# Designing a minibinder against integration host factor subunit beta

This site asks a binder to combine different kinds of chemistry: it must cover aromatic and aliphatic side chains, satisfy the backbone hydrogen bonds of a β-strand edge, and accommodate nearby lysines and arginines. The target is integration host factor subunit beta from Loktanella sp. 3ANDIMAR09.

Target sequence: MTKTNLIDQIAEQTGDTKVDIERHIGAFLDTIWSAMVAGDEVTLRGFGTFKVRDSKARTGRNPRTGEPVEIAAKRTAAFKPSSALSEKMNG

Starting 90-residue minibinder: QSNKEMMREMIAQMLKESLKVAAKVVIDLMVDEALKRPGLSEKQKKKIYERKAEGMKEANKKIDEYIKKVLENPGNVPSFEFEFDMKDIQ

Predicted structure:
Amino acid sequence: MTKTNLIDQIAEQTGDTKVDIERHIGAFLDTIWSAMVAGDEVTLRGFGTFKVRDSKARTGRNPRTGEPVEIAAKRTAAFKPSSALSEKMNG
Amino acid sequence: QSNKEMMREMIAQMLKESLKVAAKVVIDLMVDEALKRPGLSEKQKKKIYERKAEGMKEANKKIDEYIKKVLENPGNVPSFEFEFDMKDIQ
Repeated sequence: MTKTNLIDQIAEQTGDTKVDIERHIGAFLDTIWSAMVAGDEVTLRGFGTFKVRDSKARTGRNPRTGEPVEIAAKRTAAFKPSSALSEKMNG
Repeated sequence: QSNKEMMREMIAQMLKESLKVAAKVVIDLMVDEALKRPGLSEKQKKKIYERKAEGMKEANKKIDEYIKKVLENPGNVPSFEFEFDMKDIQ
């Protein structure tokens, strides 16, 4: 299933226009984006939780040689599903 | 039932779109931060944008693999993580 097919199916189920459905999906996705950029967790009941984890650059040590090694900063997008999501997916 | 299969596919597609957004957030945050560094040459900026494009491809691949796994075993949806760093850009 594609994003276009998703919009078509929702429009069929609700009777709403495809333009309105696309706008509502966009607002949903924008809300996830805005919360994650702000460093907030997003919990969607029945779906799961989205967040960003931030690991700053630091100097570590090579355990074999003891020499300093630079560890790059990184960020992780994390999603933890709710149990309700697995139930919905399985039927 | 085709209705249950349709619902499963719709949920999976919403999950896919949501994960694309989540991955893009981490890529954009790291790229935007890198572009703010003082004294960047045009060559360095080009490498940053190349790393961004690479990260987007990595994210899409990992998300596609995750969605495939979810649809193969829908009663046990696993956690998802996507990690991004800028690598050593001079």

The binder meets the target through its first helix, a loop and a strand near its C-terminus. All structures and outcomes here are computed predictions that no experiment has tested. A script chooses the edits, always in the binder, and each trial is compared with the parent sequence, meaning the best design so far.

Trial 1. Ala22Phe + Gly75Phe is a large predicted loss for binding. In the first helix, binder Ala22 touches target Met36, while the phenylalanine also reaches target Phe50, Lys51, Val52, Ala77 and Ala78. In the loop, binder Phe75 rests on target Asn90. The added contacts do not explain the loss, though crowding or reduced loop flexibility might. Neither edit is kept.

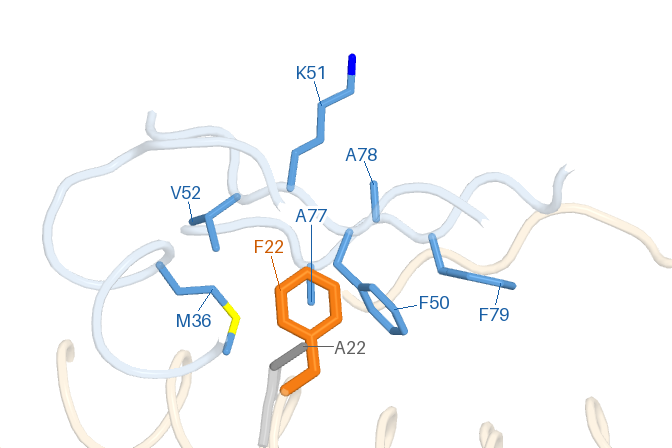
Ala22Phe, with the old side chain in gray, the new one in orange, and target residues including Met36, Phe50 and Val52 in blue. The close-ups each come from a single predicted structure, whose polar contacts are dashed; only those that persist from model to model count as bonds in the text.

Trial 2. Predicted annotation for Arg8Gln + Val26Gln + Leu29Tyr + Glu83Leu: affinity-reducing. Binder Gln26 gains a hydrogen bond to the backbone of target Arg75 but gives up packing against target Val52 and Ala77. On the binder strand, uncharged Leu83 cannot keep the salt bridge to target Lys74, and binder Glu33 loses its bridge to target Arg75. The cost cannot be assigned to one edit, and all are dropped.

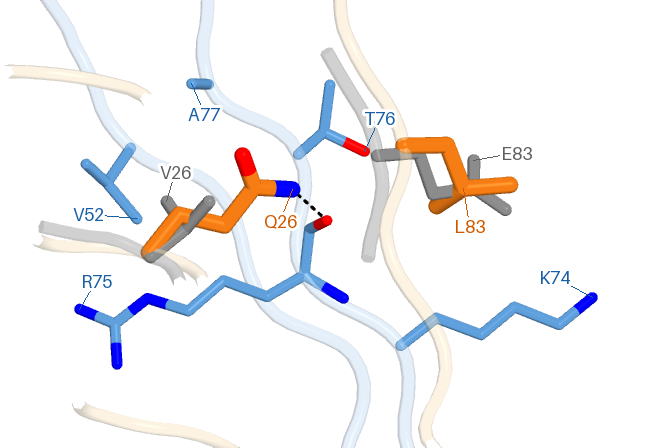
Val26Gln + Glu83Leu beside target Val52, Lys74, Arg75, Thr76 and Ala77.

Trial 3. When Ala23Thr + Pro74Val is applied, binding is predicted to strengthen. The local contacts do not show why: binder Thr23 only grazes target Ala77, as alanine does, and Val74 gives up the loop proline's packing on target Met89 and Asn90. The benefit may be indirect, since binder Arg8 gains a hydrogen bond to target Asn90, and binder Ile11 and Met14 reach target Leu85 and Phe47, respectively. This variant becomes the parent sequence.

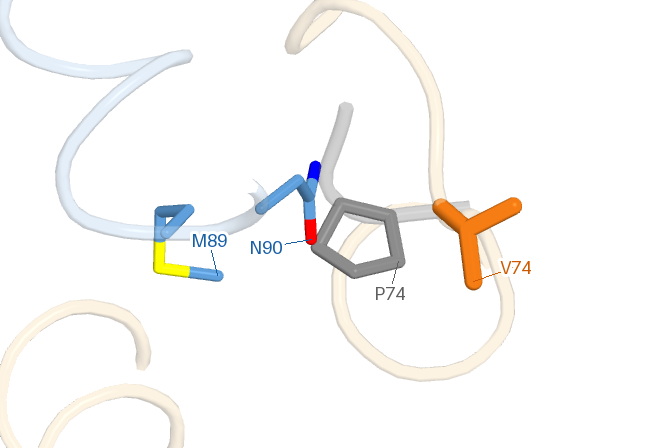
Pro74Val beside target Met89 and Asn90.

Trial 4. Ala22Met + Leu29Ile + Met30Asp + Phe80Arg is a large loss for modelled binding. Binder Met22 extends to target Ala77, Ala78 and Phe79, while Asp30 trades packing along target Ala73 to Arg75 for a salt bridge with that arginine. Binder Arg80 loses the backbone hydrogen bond to target Phe79, which now pairs with binder Phe82, suggesting that the strand has slipped. The parent sequence stays.

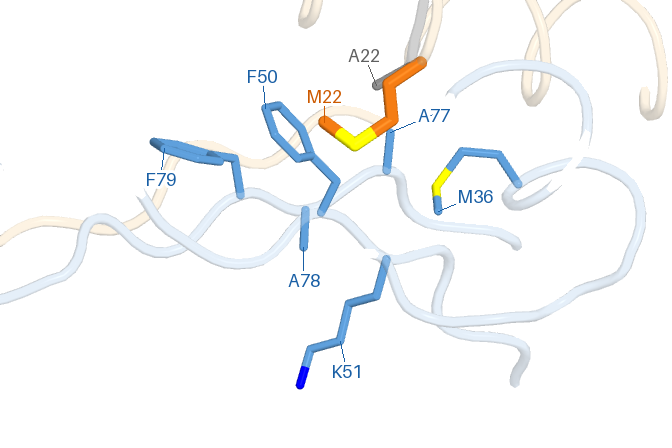
Ala22Met among target Met36, Phe50, Ala77, Ala78 and Phe79.

Trial 5. Computed annotation for Ala22Ile + Lys24Gln: roughly affinity-neutral. Binder Ile22 keeps alanine's contacts with target Met36 and Phe50 and adds target Ala77 and Ala78, while position 24 has no stable partner before or after. Binder Ile11 and Met14 lose target Leu85 and Phe47, which may offset the new packing. The edits are not carried forward.

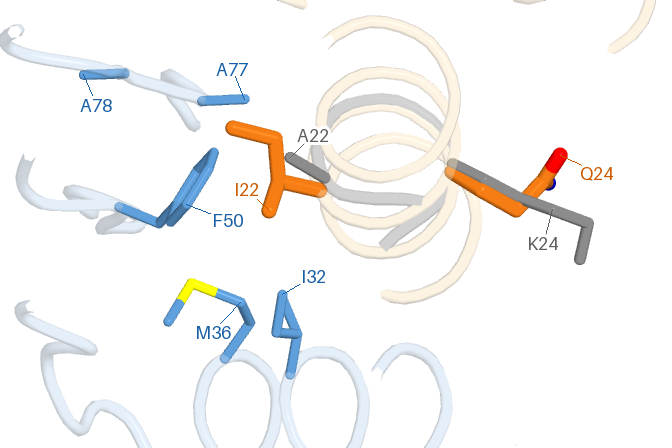
Ala22Ile + Lys24Gln with target Ile32, Met36, Phe50, Ala77 and Ala78.

Trial 6. With Glu33Asp + Ser79Glu, binding is expected to persist about unchanged. The shorter acid at binder position 33 still pairs with target Arg75. In the loop, Glu79 lies against target Lys80 and Pro81, which serine only brushes, but it forms no salt bridge. Neither edit is kept.

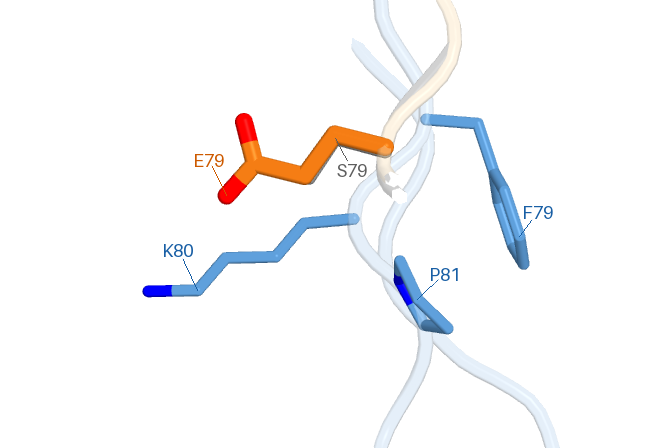
Ser79Glu beside target Phe79, Lys80 and Pro81.

Trial 7. Met6Asp + Arg8Lys + Ala22Ile + Val77Pro is a predicted loss for binding. Binder Asp6 largely leaves target Gln9, and Lys8 lacks arginine's hydrogen bonds to target Met89 and Asn90. Binder Pro77, which has no amide hydrogen, loses the backbone hydrogen bond to target Ser86. Since Ile22 is tolerated in trial 5, these missing interactions are the likelier cause. The set is discarded.

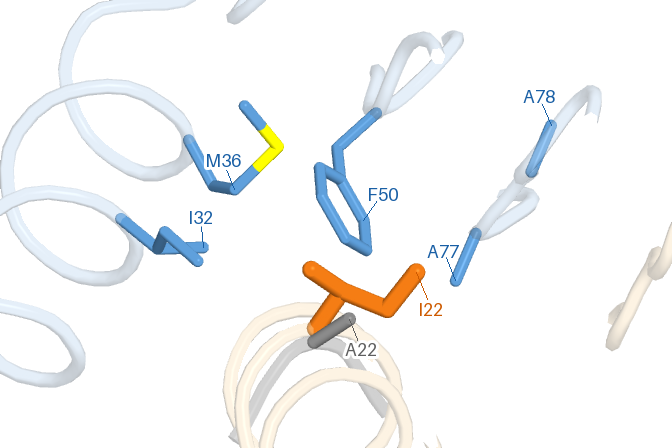
Ala22Ile among target Ile32, Met36, Phe50, Ala77 and Ala78.

Trial 8. Predicted annotation for Met10Leu + Gln13Phe + Met14Leu + Phe80Leu: about affinity-neutral. Binder Leu10 retains only target Leu6 from methionine's broad patch, while Phe13 exchanges target Met1 and Thr2 for Ile25. Binder Leu14 still meets target Phe28 and Phe47, and Leu80 preserves the backbone bond to target Phe79. These nonpolar replacements appear tolerable together, but the parent sequence stays.

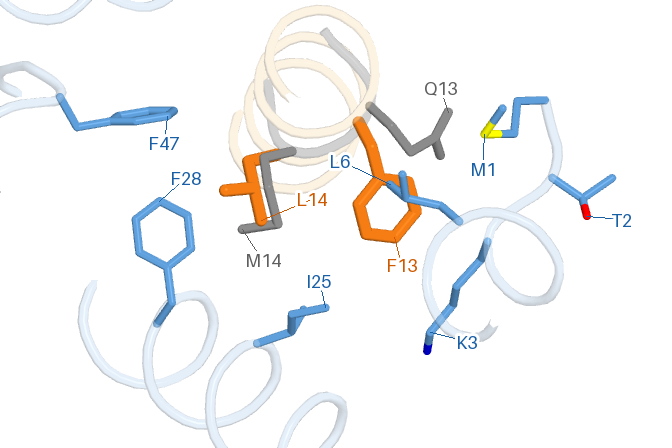
Gln13Phe + Met14Leu with target Lys3, Leu6, Ile25, Phe28 and Phe47.

Trial 9. When Leu15Asn + Tyr66Leu + Phe80Ile + Phe82Tyr is applied, predicted binding weakens sharply. The variant cannot be placed reliably on the target, so its contacts are unknown. In the parent sequence, binder Leu15 sits among target Phe47, Phe79 and Leu85, and binder Phe80 and Phe82 pair with the target strand. Burying a polar amide at position 15 is plausibly costly, though the other edits may contribute. None is kept.

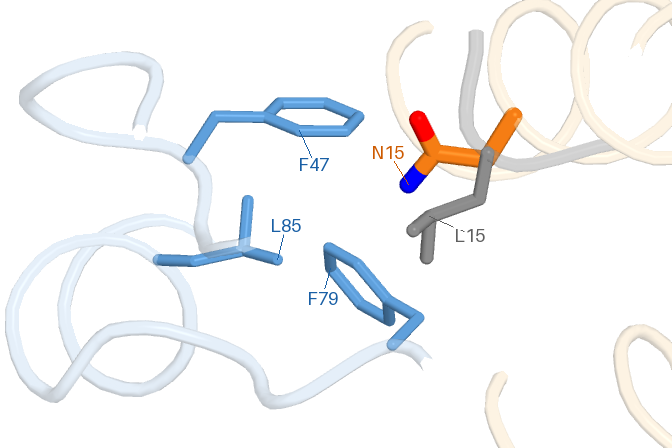
Leu15Asn, overlaid on the pose of the parent sequence, with target Phe47, Phe79 and Leu85.

Trial 10. Lys4Tyr + Met14Ala + Val26Ser + Glu81Asp is a large computed loss for binding. Binder Met14 spans target Leu6, Ile25, Phe28 and Phe47, a patch that alanine scarcely reaches, and Ser26 loosens the packing on target Val52, Arg75 and Ala77. Binder Asp81 keeps the salt bridge to target Arg53, and Tyr4 hydrogen-bonds to the backbone of target Met89. Lost nonpolar burial probably outweighs that new bond, and the edits are dropped.

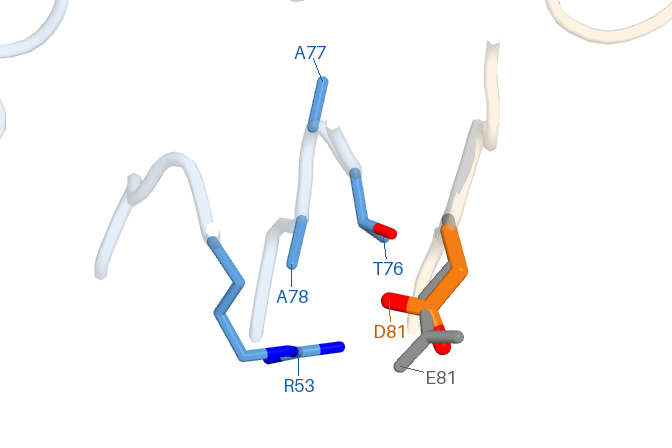
Glu81Asp beside target Arg53, Thr76, Ala77 and Ala78.

Trial 11. Modelled annotation for Val26Ala + Glu83Ser: affinity-reducing. Binder Ala26 still touches target Arg75 but falls short of target Val52 and Ala77. Binder Ser83 replaces the salt bridge to target Lys74 with a hydrogen bond to target Thr76, and binder Met14 loses target Phe47. The smaller side chains seem to surrender more than they recover, and the parent sequence stays.

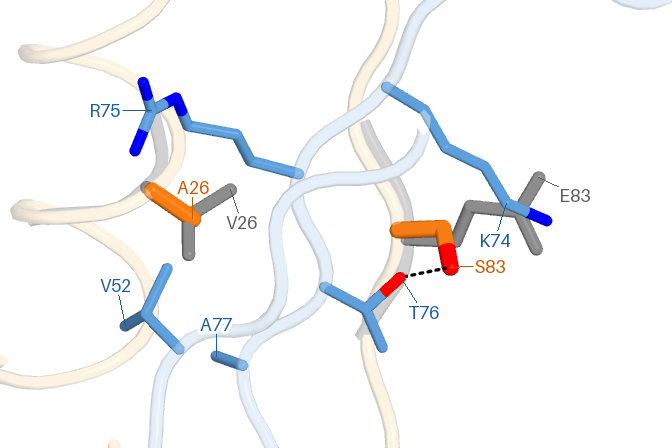
Val26Ala + Glu83Ser with target Val52, Lys74, Arg75, Thr76 and Ala77.

Trial 12. With Lys4Ser + Ala22Leu + Leu29Ile + Val74Pro, binding is expected to weaken. Binder Leu22 adds contact with target Ala77 and Ala78, and the restored proline again rests on target Met89 and Asn90. However, the contacts that binder Arg8, Ile11 and Met14 gain in trial 3 disappear. This fits an indirect role for Val74 without isolating it. The edits are discarded.

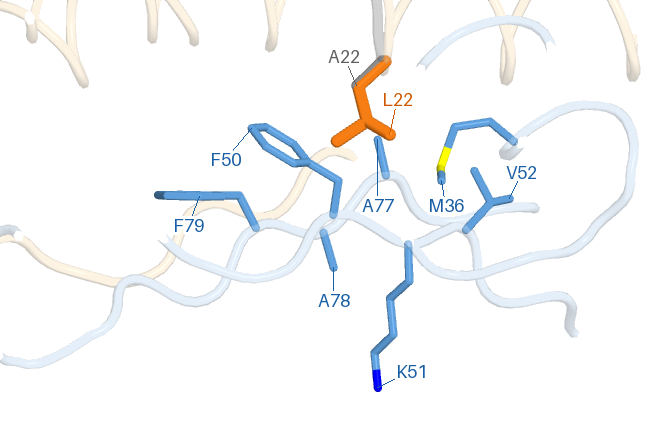
Ala22Leu among target Met36, Phe50, Ala77 and Ala78.

Trial 13. Arg8Tyr + Ile11Gln + Val26Ala + Phe80Lys is a large predicted loss for binding. Binder Tyr8 bonds to the backbone of target Lys88 and lets go of target Met89 and Asn90. Polar Gln11 only skims target Leu85, Lys88 and Met89, where isoleucine packs, and Ala26 again keeps only target Arg75. Binder Lys80, like arginine earlier, loses the backbone bond to target Phe79. Both helix and strand seem to suffer, and nothing is kept.

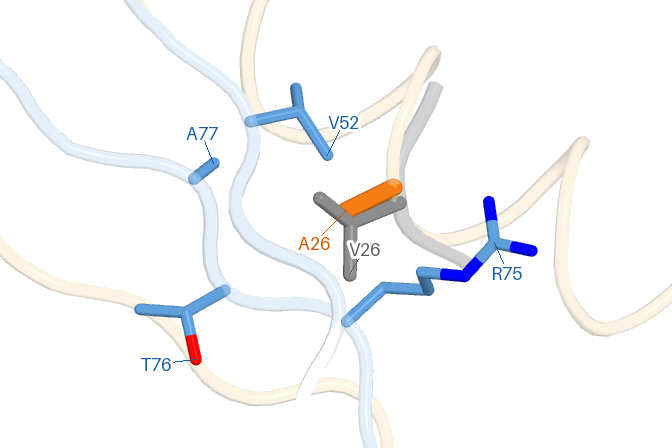
Val26Ala beside target Val52, Arg75, Thr76 and Ala77.

Trial 14. Predicted annotation for Met6Leu + Ser18Ile + Val26Ala + Glu83Ser: affinity-enhancing. Midway along the first helix, binder Ser18 touches only target Phe50, whereas isoleucine also reaches target Phe28 and Ile32. Binder Leu15 and Leu19 gain contact with target Phe50 too, and Leu6 keeps methionine's contact with target Gln9. Ala26 and Ser83 behave as in trial 11, where that pair alone is unfavorable, so the gain depends on adding the other two edits. Ile18 is the likelier source, since it puts a hydrocarbon side chain in a nonpolar hollow. All four edits enter the parent sequence.

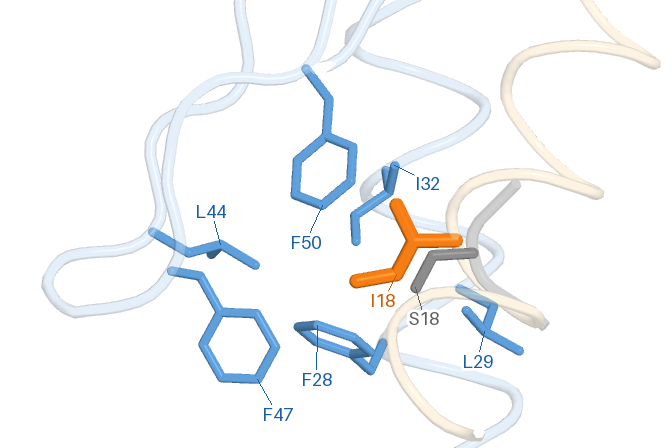
Ser18Ile among target Phe28, Ile32, Phe47 and Phe50.

Trial 15. When Gln13Phe + Met14Ile + Ala22Ser + Ser83Glu is applied, modelled binding weakens. Binder Glu83 restores the salt bridge to target Lys74, and Ser22 still touches target Met36. But binder Phe13 loses target Met1, and Ile14 keeps target Phe47 while losing Leu6 and Phe28. Phe13 is tolerated alongside Leu14 in trial 8, so a poor fit of β-branched Ile14 is plausible, as is a cost for polar Ser22. The set is dropped.

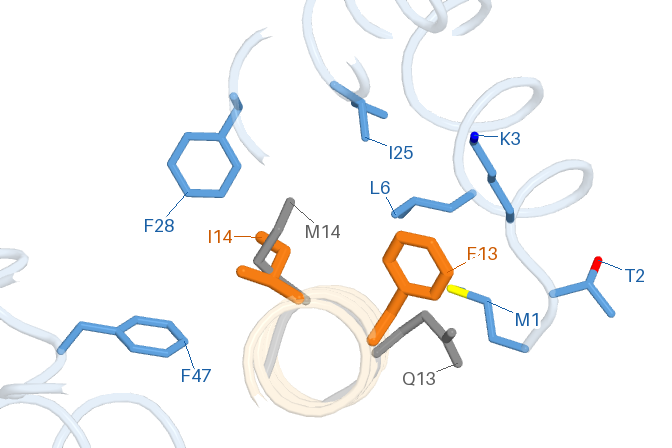
Gln13Phe + Met14Ile with target Met1, Lys3, Leu6, Phe28 and Phe47.

Trial 16. Val70Phe + Asn76Gln is predicted to be roughly binding-neutral. From the binder's second helix, Phe70 settles against target Leu85 and Met89, where valine makes only glancing contact with the latter. Binder position 76 still just brushes target Ser86. Binder Met14 loses target Phe47 and Arg8 loses its bond to target Asn90, perhaps cancelling the added packing. Neither edit is kept.

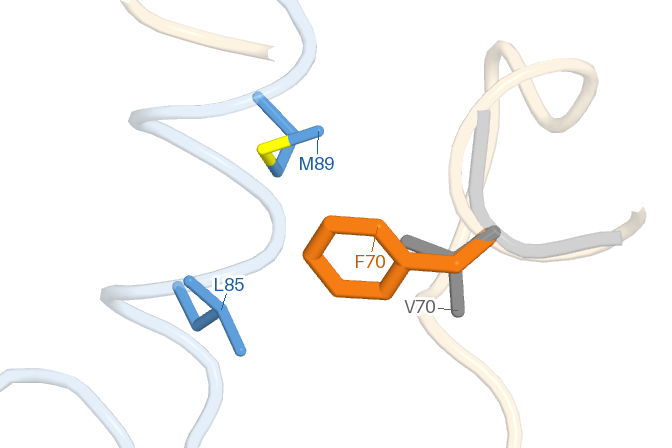
Val70Phe beside target Leu85 and Met89.

The best design comes from trial 14 and carries Met6Leu + Ser18Ile + Ala23Thr + Val26Ala + Pro74Val + Glu83Ser. Its predicted binding is far better than that of the starting design, and its interface is modelled with confidence.

Final sequence: QSNKELMREMIAQMLKEILKVATKVAIDLMVDEALKRPGLSEKQKKKIYERKAEGMKEANKKIDEYIKKVLENVGNVPSFEFSFDMKDIQ

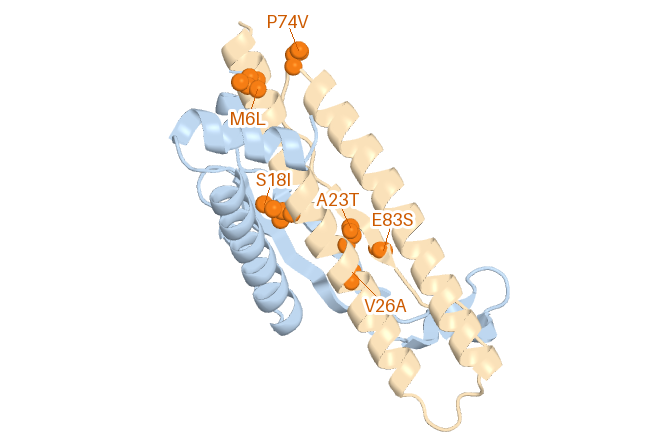
The final complex, with the target in pale blue, the binder in pale orange, and side chains that differ from the start as orange spheres.

Because the edits come in groups, preferences at single positions are inferences. The predictions favor a continuous nonpolar face on the binder's first helix, with Ile11, Met14, Leu15 and Ile18 covering target Phe28, Ile32, Phe47, Phe50 and Phe79. Position 14 appears to suit methionine or leucine. Alanine suffices at position 22, where isoleucine can be tolerated but no variant with a larger residue improves. The predictions also favor binder Arg8 and Val77 for hydrogen bonds near the target's C-terminus, and a strand whose positions 80, 82 and 84 pair with the backbone of target Phe79, Ala77 and Arg75, with phenylalanine or leucine at 80.

The predictions argue against polar residues at binder positions 11 and 15, alanine or isoleucine at 14, proline at 77 and positive charge at 80. Salt bridges to target Lys74 and Arg75 appear dispensable when the nonpolar face is well filled and the strand stays paired.